# Nanobody substitutions against a bacterial anti-sigma factor antagonist

Target sequence: MSNFSVHSRAAHSAHDVAVHVLDLEGELDAHTASDLEAAFEQCRAEDHHHIIVNGADLDYISSAGLGVFMAYVEDVREAGGDIKIANLKPKVYNVFDLLGFPMLFDIEDTEEEALARFEENAEDAPEPSDAPGENRIA

Starting nanobody: QWQLVESGGGLVQAGGSLRLSCTASGFTFSIAIMGWYRQTAGNEREWVAFILDSGITNYADSVKGRFTISRDNAKNTVYLQMNSLKPEDTAVYYCAAVPDDGDLETHWGQGTPVTVSS

A model of the two together, with the target as the first chain:
């Protein structure tokens, strides 16, 4: 039987944006998908709408696990938030990439990068220009 | 071993329709994640659509509303119905599978060419 756990924590926010991190560990499959569903439901119940899913210890994902992400992202976005993904191991990332997930979700190499994406969305909408990455500092 | 065989490609006028098929063998199709990609000469393969074993689908923005992916597990076959075709849809179309058997390795078909004339 696969082992899977979700650990919930708050992340540091530089701009008063509450970000909630879900640390995934183990194998996310049809037998364990309900644990991730429960974590997203708890976020909803506590009004945590800025969510980072940290995949640093995620070893496996099945179609059932991918379906959980698809099922919850619209609800979270309708509440004004997002589900962002960080630290995916290469084999897991390749499954996400095959399915076009980078077109659907912000997937970042590190949690710090994912956190920064929330700070851009929540506080600064820079004027339309070339903003492929870091803004200029005055 | 595993095999993916695409069919249904060809020449079609802009605005027309084609239905691509991909028949699979050598793995458990009913739990596999299936997708379609396309490639033009000199470019990387571009994701078009996926379908999970649960039936959940998604599409690249360039094909939404025009293309439909579906699967028939009894026939080990995934389909791509392509409507309102544009010359920009001209490409070799590839079927892809990730058998959900713990390996996560992507398997590719050999491709079926589609040409959309203006």
């Amino acid at each position: 039987m696969s082992n899977f756990s979700v650990h919930s924590r708050a992340a540091h926010s530089a701009h008063d944006v509450a970000v909630h991190v879900l640390d995934l560990e183990g194998e996310l499959d049809a037998h364990t998908a309900s644990d991730l569903e429960a974590a997203f439901e708890q976020c909803r119940a506590e009004d945590h709408h800025h969510i980072i899913v940290n995949g640093a210890d995620l070893d496996y994902i099945s179609s059932a696990g991918l379906g959980v992400f698809m099922a919850y992202v619209e609800d979270v976005r309708e509440a004004g938030g997002d589900i962002k993904i960080a630290n995916l191991k290469p084999k897991v990332y390749n499954v996400f990439d095959l399915l076009g997930f980078p077109m659907l979700f912000d997937i970042e190499d590190t949690e710090e990068e994912a956190l920064a994406r929330f700070e851009e969305n929540a506080e600064d909408a820079p004027e339309p220009s070339d903003a492929p990455g870091e803004n200029r500092i005055a | 071993q595993w095999q993916l065989v695409e069919s249904g490609g060809g020449l079609v006028q802009a605005g027309g329709s084609l239905r691509l098929s991909c028949t699979a063998s050598g793995f458990t199709f009913s739990i596999a994640i299936m997708g379609w990609y396309r490639q033009t000469a000199g470019n990387e393969r571009e994701w078009v659509a996926f379908i999970l074993d649960s039936g959940i689908t998604n599409y690249a923005d360039s094909v939404k509303g025009r293309f439909t992916i579906s699967r028939d597990n009894a026939k080990n076959t995934v389909y791509l119905q392509m409507n309102s075709l544009k010359p920009e849809d001209t490409a070799v179309y590839y079927c892809a599978a990730v058998p959900d058997d713990g390996d996560l390795e992507t398997h590719w078909g050999q491709g079926t060419p589609v040409t959309v004339s203006s």

The site on the anti-sigma factor antagonist was a largely hydrophobic helical surface, including Leu66, Met70, Val95, Leu98, Leu99 and Phe101, bordered by the Tyr60–Ser62 loop and Ser63. The nanobody's CDR1 and CDR2 met Ser63 and Leu99, with CDR2 extending to Met70. CDR3 covered Tyr60, Lys91 and Val95, and framework aromatics lay against Leu98 and Leu99.

Numbering is sequential along each chain and follows no antibody scheme. All structures and binding effects here were predicted by a model, and none was measured experimentally.

## Round 1: D103T

D103T, in CDR3, was predicted to boost binding and was carried forward. Asp103 had only grazed target Lys91, and threonine brushed both Lys91 and Tyr60. Such light contacts did not explain the gain, though removing a charge from a very acidic loop may have helped.

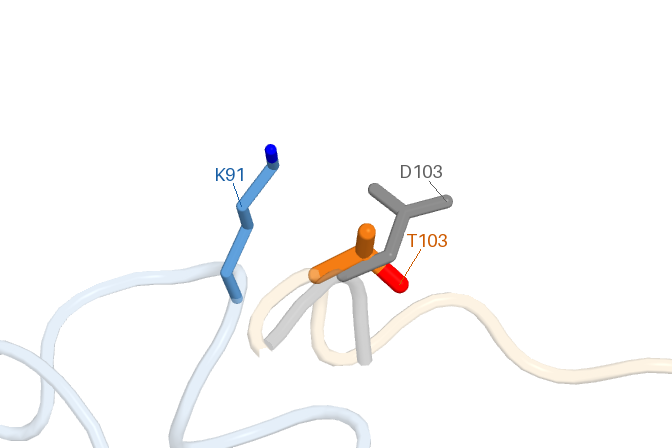
D103T beside target Lys91, with the old side chain in gray, the new one in orange and the target in blue. The close-ups each come from a single predicted structure, whose polar contacts are dashed; some don't hold up in repeat predictions, and the text doesn't count them.

## Round 2: L52N+L104F

With L52N+L104F, in CDR2 and CDR3, the nanobody was predicted to bind far more weakly than the parent, the best design so far. Binder Leu52 had lightly touched target Ser63, Gly67 and Leu99, while binder Leu104 rested against Tyr60, Lys91, Val92 and Val95. The variant could not be placed reliably on the target, leaving the effects of the polar amide and the bulky ring unresolved.

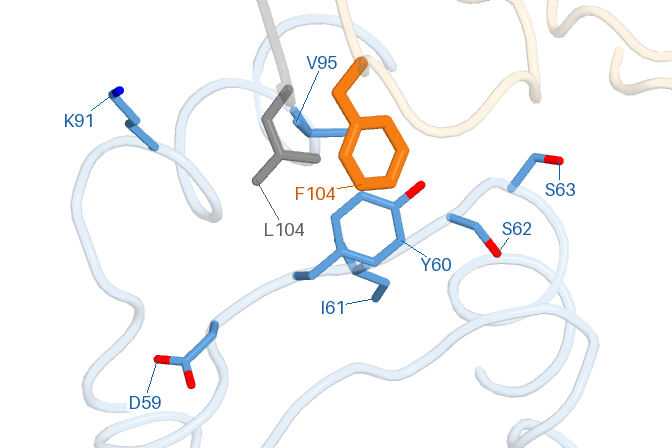
L104F with target Tyr60, Ile61, Lys91 and Val95.

## Round 3: L104N

L104N alone left predicted binding essentially unchanged, and the parent was retained. Asparagine kept leucine's contacts with target Tyr60, Lys91 and Val95, lost Val92, and hydrogen-bonded to the Ile61 backbone. Binder Ile33 and Leu52 also reached target Leu66. The new interactions may have offset the cost of giving up a hydrophobic side chain.

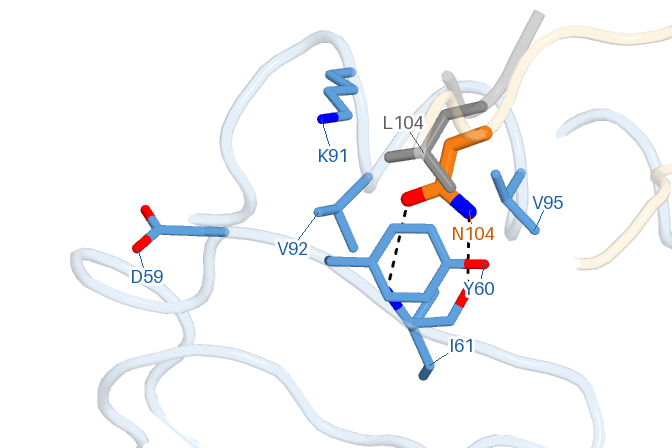
L104N among target Tyr60, Ile61, Lys91, Val92 and Val95.

## Round 4: I31L+V98I

The I31L+V98I variant was predicted to bind more tightly and became the parent. In CDR1, Leu31 grazed target Ser63, where isoleucine had made no lasting contact. In CDR3, the longer Ile98 leaned on target Val95, whereas valine had met target Leu98. Binder Leu52 and Asp53 also settled against target Leu66 and Ser63, respectively. A closer fit across the loops seemed plausible, but neither substitution could be credited alone.

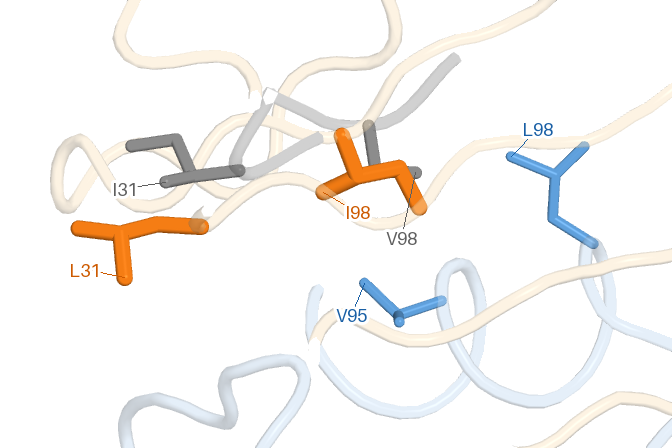
I31L+V98I with target Val95 and Leu98.

## Round 5: L31I+L104N

L31I+L104N was predicted to diminish binding sharply. Restoring Ile31 removed the light touch on target Ser63, and Asn104 again traded Val92 for a bond to the Ile61 backbone. In CDR2, Phe50 left target Met70, Leu52 left Leu66, and Asp53 lost its backbone bond to Ser63. Since L104N had been neutral earlier, the reversion was a plausible cause, although the parent had changed in between.

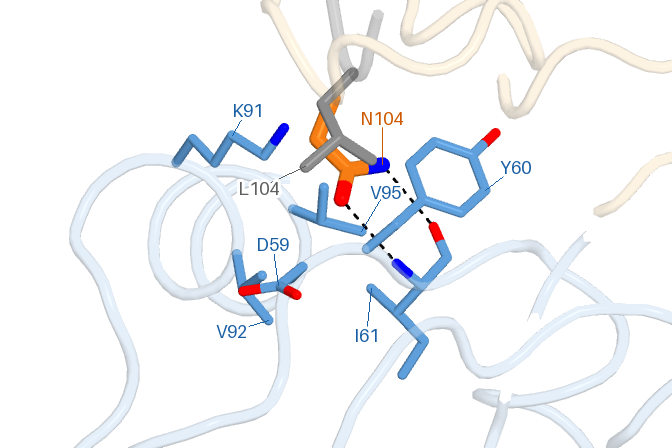
L104N with target Tyr60, Ile61, Lys91, Val92 and Val95.

## Round 6: L52I+D53P

Much weaker binding was predicted for L52I+D53P, both in CDR2. Leu52 had reached target Leu66, but isoleucine only skimmed Ser63. Pro53 stayed against target Ser63 without aspartate's side-chain and backbone hydrogen bonds, consistent with proline having neither a polar side chain nor a backbone NH. Either loss could have mattered.

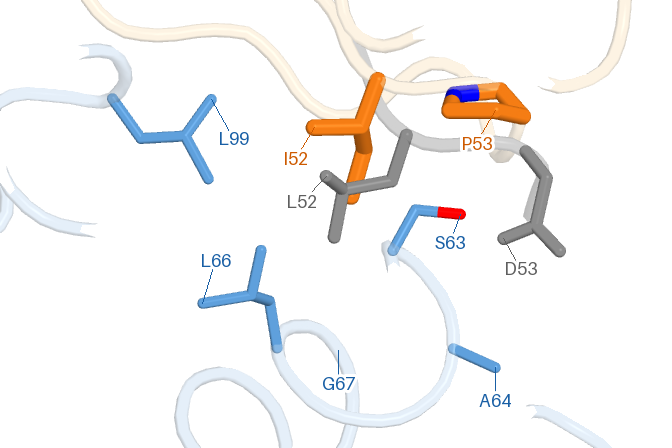
L52I+D53P near target Ser63, Leu66 and Leu99.

## Round 7: G102I+L104W

The CDR3 pair G102I+L104W was predicted to diminish binding greatly. Gly102 had hydrogen-bonded through its backbone to target Tyr60, which isoleucine merely brushed. Trp104 left leucine's contacts with target Tyr60, Lys91 and Val92, bonded to the Ile61 backbone, and spread over Ser62, Ser63, Leu66, Val95, Leu98 and Leu99. Meanwhile, binder Leu52 lost Leu66 and Asp53 loosened its hold on Ser63. The indole may have crowded CDR2, or the loop may have needed glycine's flexibility.

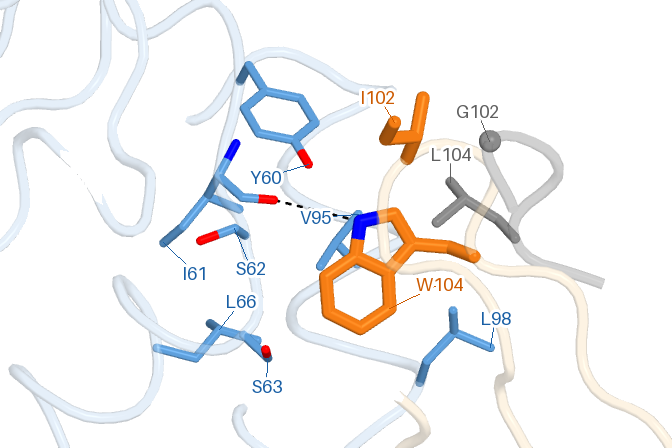
G102I+L104W with target Tyr60, Ile61, Ser63 and Leu66, the old binder laid onto the new pose.

## Round 8: L52T

With L52T alone, the nanobody was predicted to bind far more weakly. The shorter, more polar threonine sat on target Ser63 instead of Leu66. Binder Phe50, Asp53 and Ile56 lost their packing against target Phe101, Ser63 and Met70, respectively. New hydrogen bonds from framework Tyr37 and Trp47 to the target backbone apparently could not make up for a loosened CDR2.

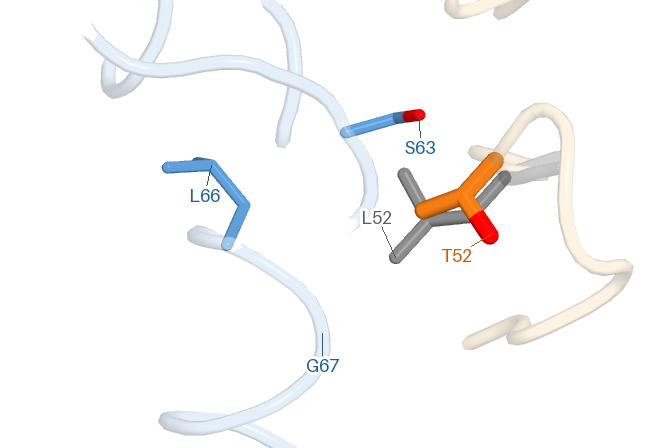
L52T beside target Ser63, Leu66 and Gly67.

## Round 9: L52V

L52V was predicted to diminish binding severely. Valine also met target Ser63 in place of Leu66, and the nanobody shifted on the site. Binder Ile33, Tyr37 and Trp47 gained contacts around target Asp97 and Leu98, but Phe50 lost Met70 and Phe101, and Asp53 lost its backbone bond to Ser63. Because valine is nonpolar, this suggested that position 52 needed leucine's reach and shape as well as its hydrophobicity.

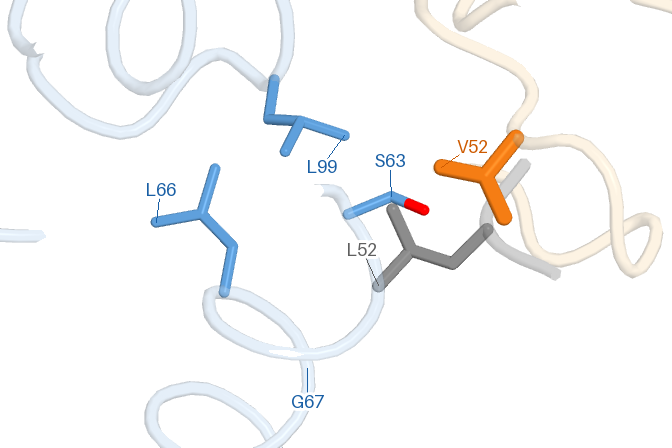
L52V with target Ser63, Leu66, Gly67 and Leu99.

## Round 10: I33W+G102I

For I33W+G102I, the prediction was much weaker binding. In the parent, CDR1's Ile33 lay against target Ser63 and Leu99, and the Gly102 backbone bonded to target Tyr60. No dependable arrangement emerged for the variant. Tryptophan may have been too large, but G102I had also been part of round 7's loss.

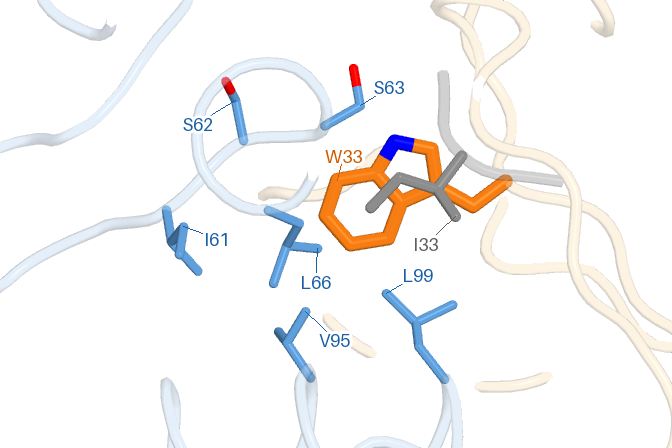
I33W among target Ser63, Leu66, Val95 and Leu99.

## Round 11: D53L

The D53L variant was predicted to bind far more weakly. Leucine preserved both the packing and the backbone hydrogen bond with target Ser63, but could not replace the bond made by aspartate's carboxylate. This single substitution pointed to the value of a polar partner for the serine.

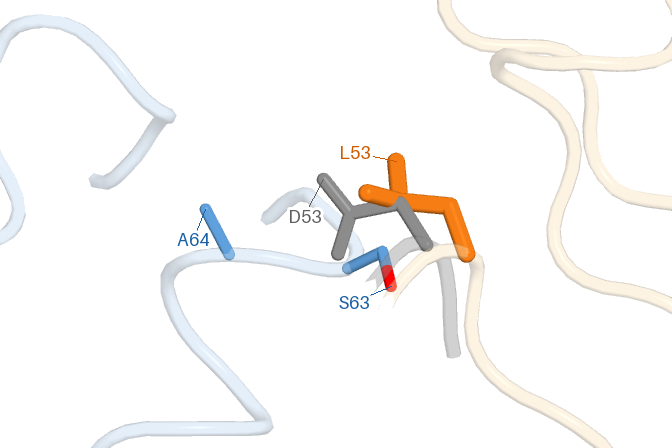
D53L beside target Ser63 and Ala64.

## Round 12: D53S+I98D

D53S+I98D was predicted to diminish binding steeply. Ser53 kept both kinds of hydrogen bond to target Ser63 but no longer fitted closely against it. Asp98 only grazed target Val95, where isoleucine had packed. A charge beside that hydrophobic surface was probably costly, though the smaller serine may have contributed.

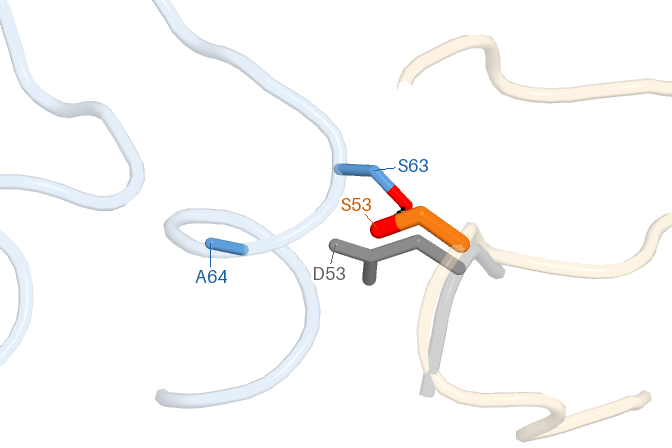
D53S with target Ser63 and Ala64.

## Round 13: N58D+I98V

With N58D+I98V, the nanobody was predicted to bind more weakly. CDR2's Asn58 had rested on target Met70 and Leu104, whereas aspartate just brushed the latter. Shortening binder Ile98 reduced its packing on target Val95 to glancing contacts with Val95 and Leu98. Both substitutions thinned the cover over hydrophobic residues, and either could have caused the decline.

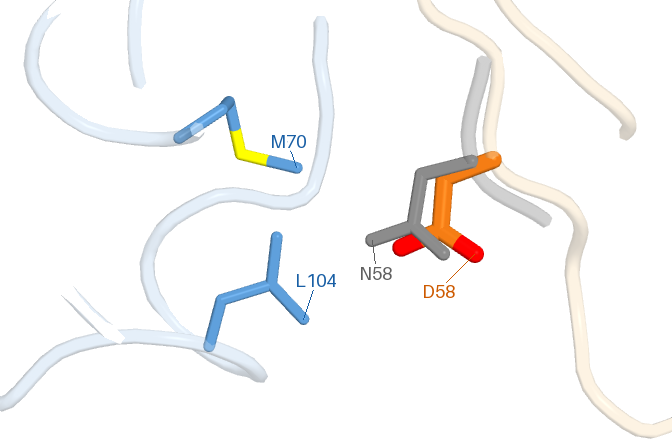
N58D near target Met70 and Leu104.

## Round 14: I98E+D100G

A large drop in binding was predicted for I98E+D100G, in CDR3. Glu98 still lay against target Val95 but brought a charge to it, and Gly100 gave up aspartate's hydrogen bond to target Tyr60. Binder Leu52 also lost Leu66, and Asp53 lost its packing and backbone bond at Ser63, suggesting that the disturbance spread to CDR2.

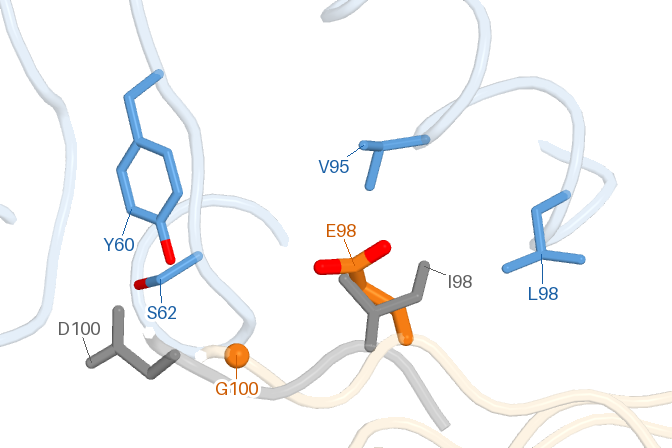
I98E+D100G with target Tyr60, Ser62, Val95 and Leu98.

## Round 15: L104N+T106A

L104N+T106A was predicted to boost binding and replaced the parent from round 4. Asn104 again exchanged target Val92 for a bond to the Ile61 backbone, while Ala106 only skimmed target Leu98, where threonine had packed. The binder's Gly102 backbone gained a bond to target Lys91, although Ile98 came off Val95. The smaller alanine may have let CDR3 settle around the asparagine, but T106A was never tested alone.

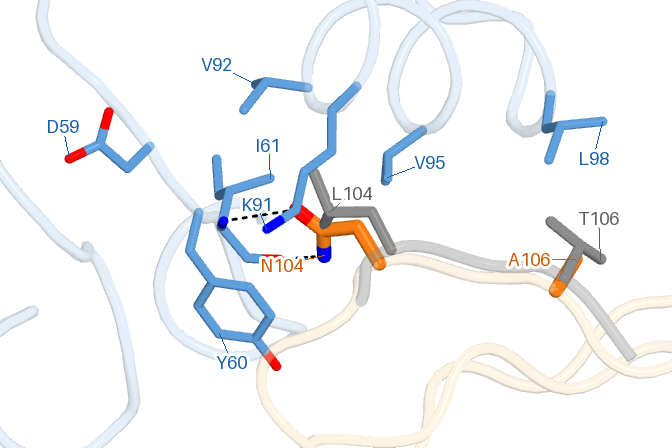
L104N+T106A with target Tyr60, Ile61, Lys91, Val95 and Leu98.

## Round 16: N58G+T103D

The N58G+T103D variant was predicted to bind much more weakly and was set aside. Gly58 lost asparagine's faint contact with target Leu104, and Asp103 grazed target Tyr60 and Lys91 just as threonine had. Binder Trp47 and Phe50 even gained contacts with target Met103 and Leu104. The contacts did not explain so large a loss, though its direction agreed with round 1's preference for Thr103.

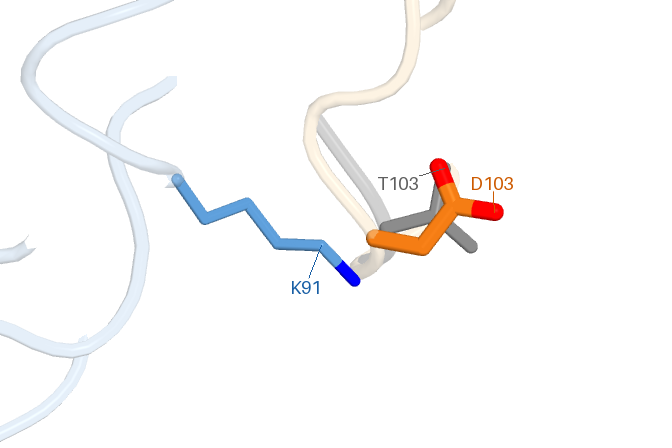
T103D beside target Lys91.

## The final design

The best design came from round 15 and carried I31L+V98I+D103T+L104N+T106A. It was predicted to bind far more tightly than the starting nanobody, with a confidently modelled interface.

Final nanobody: QWQLVESGGGLVQAGGSLRLSCTASGFTFSLAIMGWYRQTAGNEREWVAFILDSGITNYADSVKGRFTISRDNAKNTVYLQMNSLKPEDTAVYYCAAIPDDGTNEAHWGQGTPVTVSS

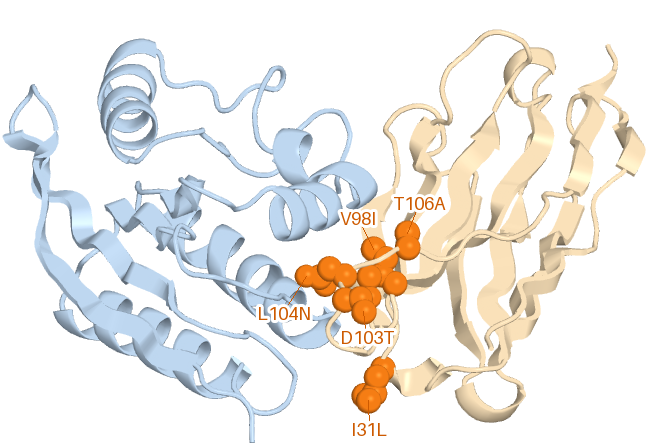
The whole final complex, with the target in pale blue, the binder in pale orange and side chains that differ from the start as orange spheres.

## What this target wants from a binder

The predictions favored hydrophobic cover over the target's helices. Binder Ile33, Trp47 and Phe50 gathered on target Leu99, Tyr37 and Trp108 on Leu98, and Ile56 on Met70. Single substitutions gave the clearest evidence in CDR2, favoring leucine at 52 to reach target Leu66 and aspartate at 53 to hydrogen-bond with Ser63.

In CDR3, they favored hydrogen bonds to target Tyr60 from Asp100 and the backbones of Asp101 and Gly102, with neutral threonine at 103. Binder Asn104 bonded to the target's Ile61 backbone but accompanied a gain only alongside Ala106. Likewise, binder Leu31 and Ile98 were supported as a pair.

The predictions disfavored short, β-branched residues at 52 and leucine at 53. Proline at 53, acidic residues at 98, glycine at 100, isoleucine at 102, aromatics at 33 or 104, and aspartate or glycine at 58 also accompanied losses, though only in paired substitutions. New contacts elsewhere did not rescue designs that loosened CDR2's hold on target Ser63 and Leu66.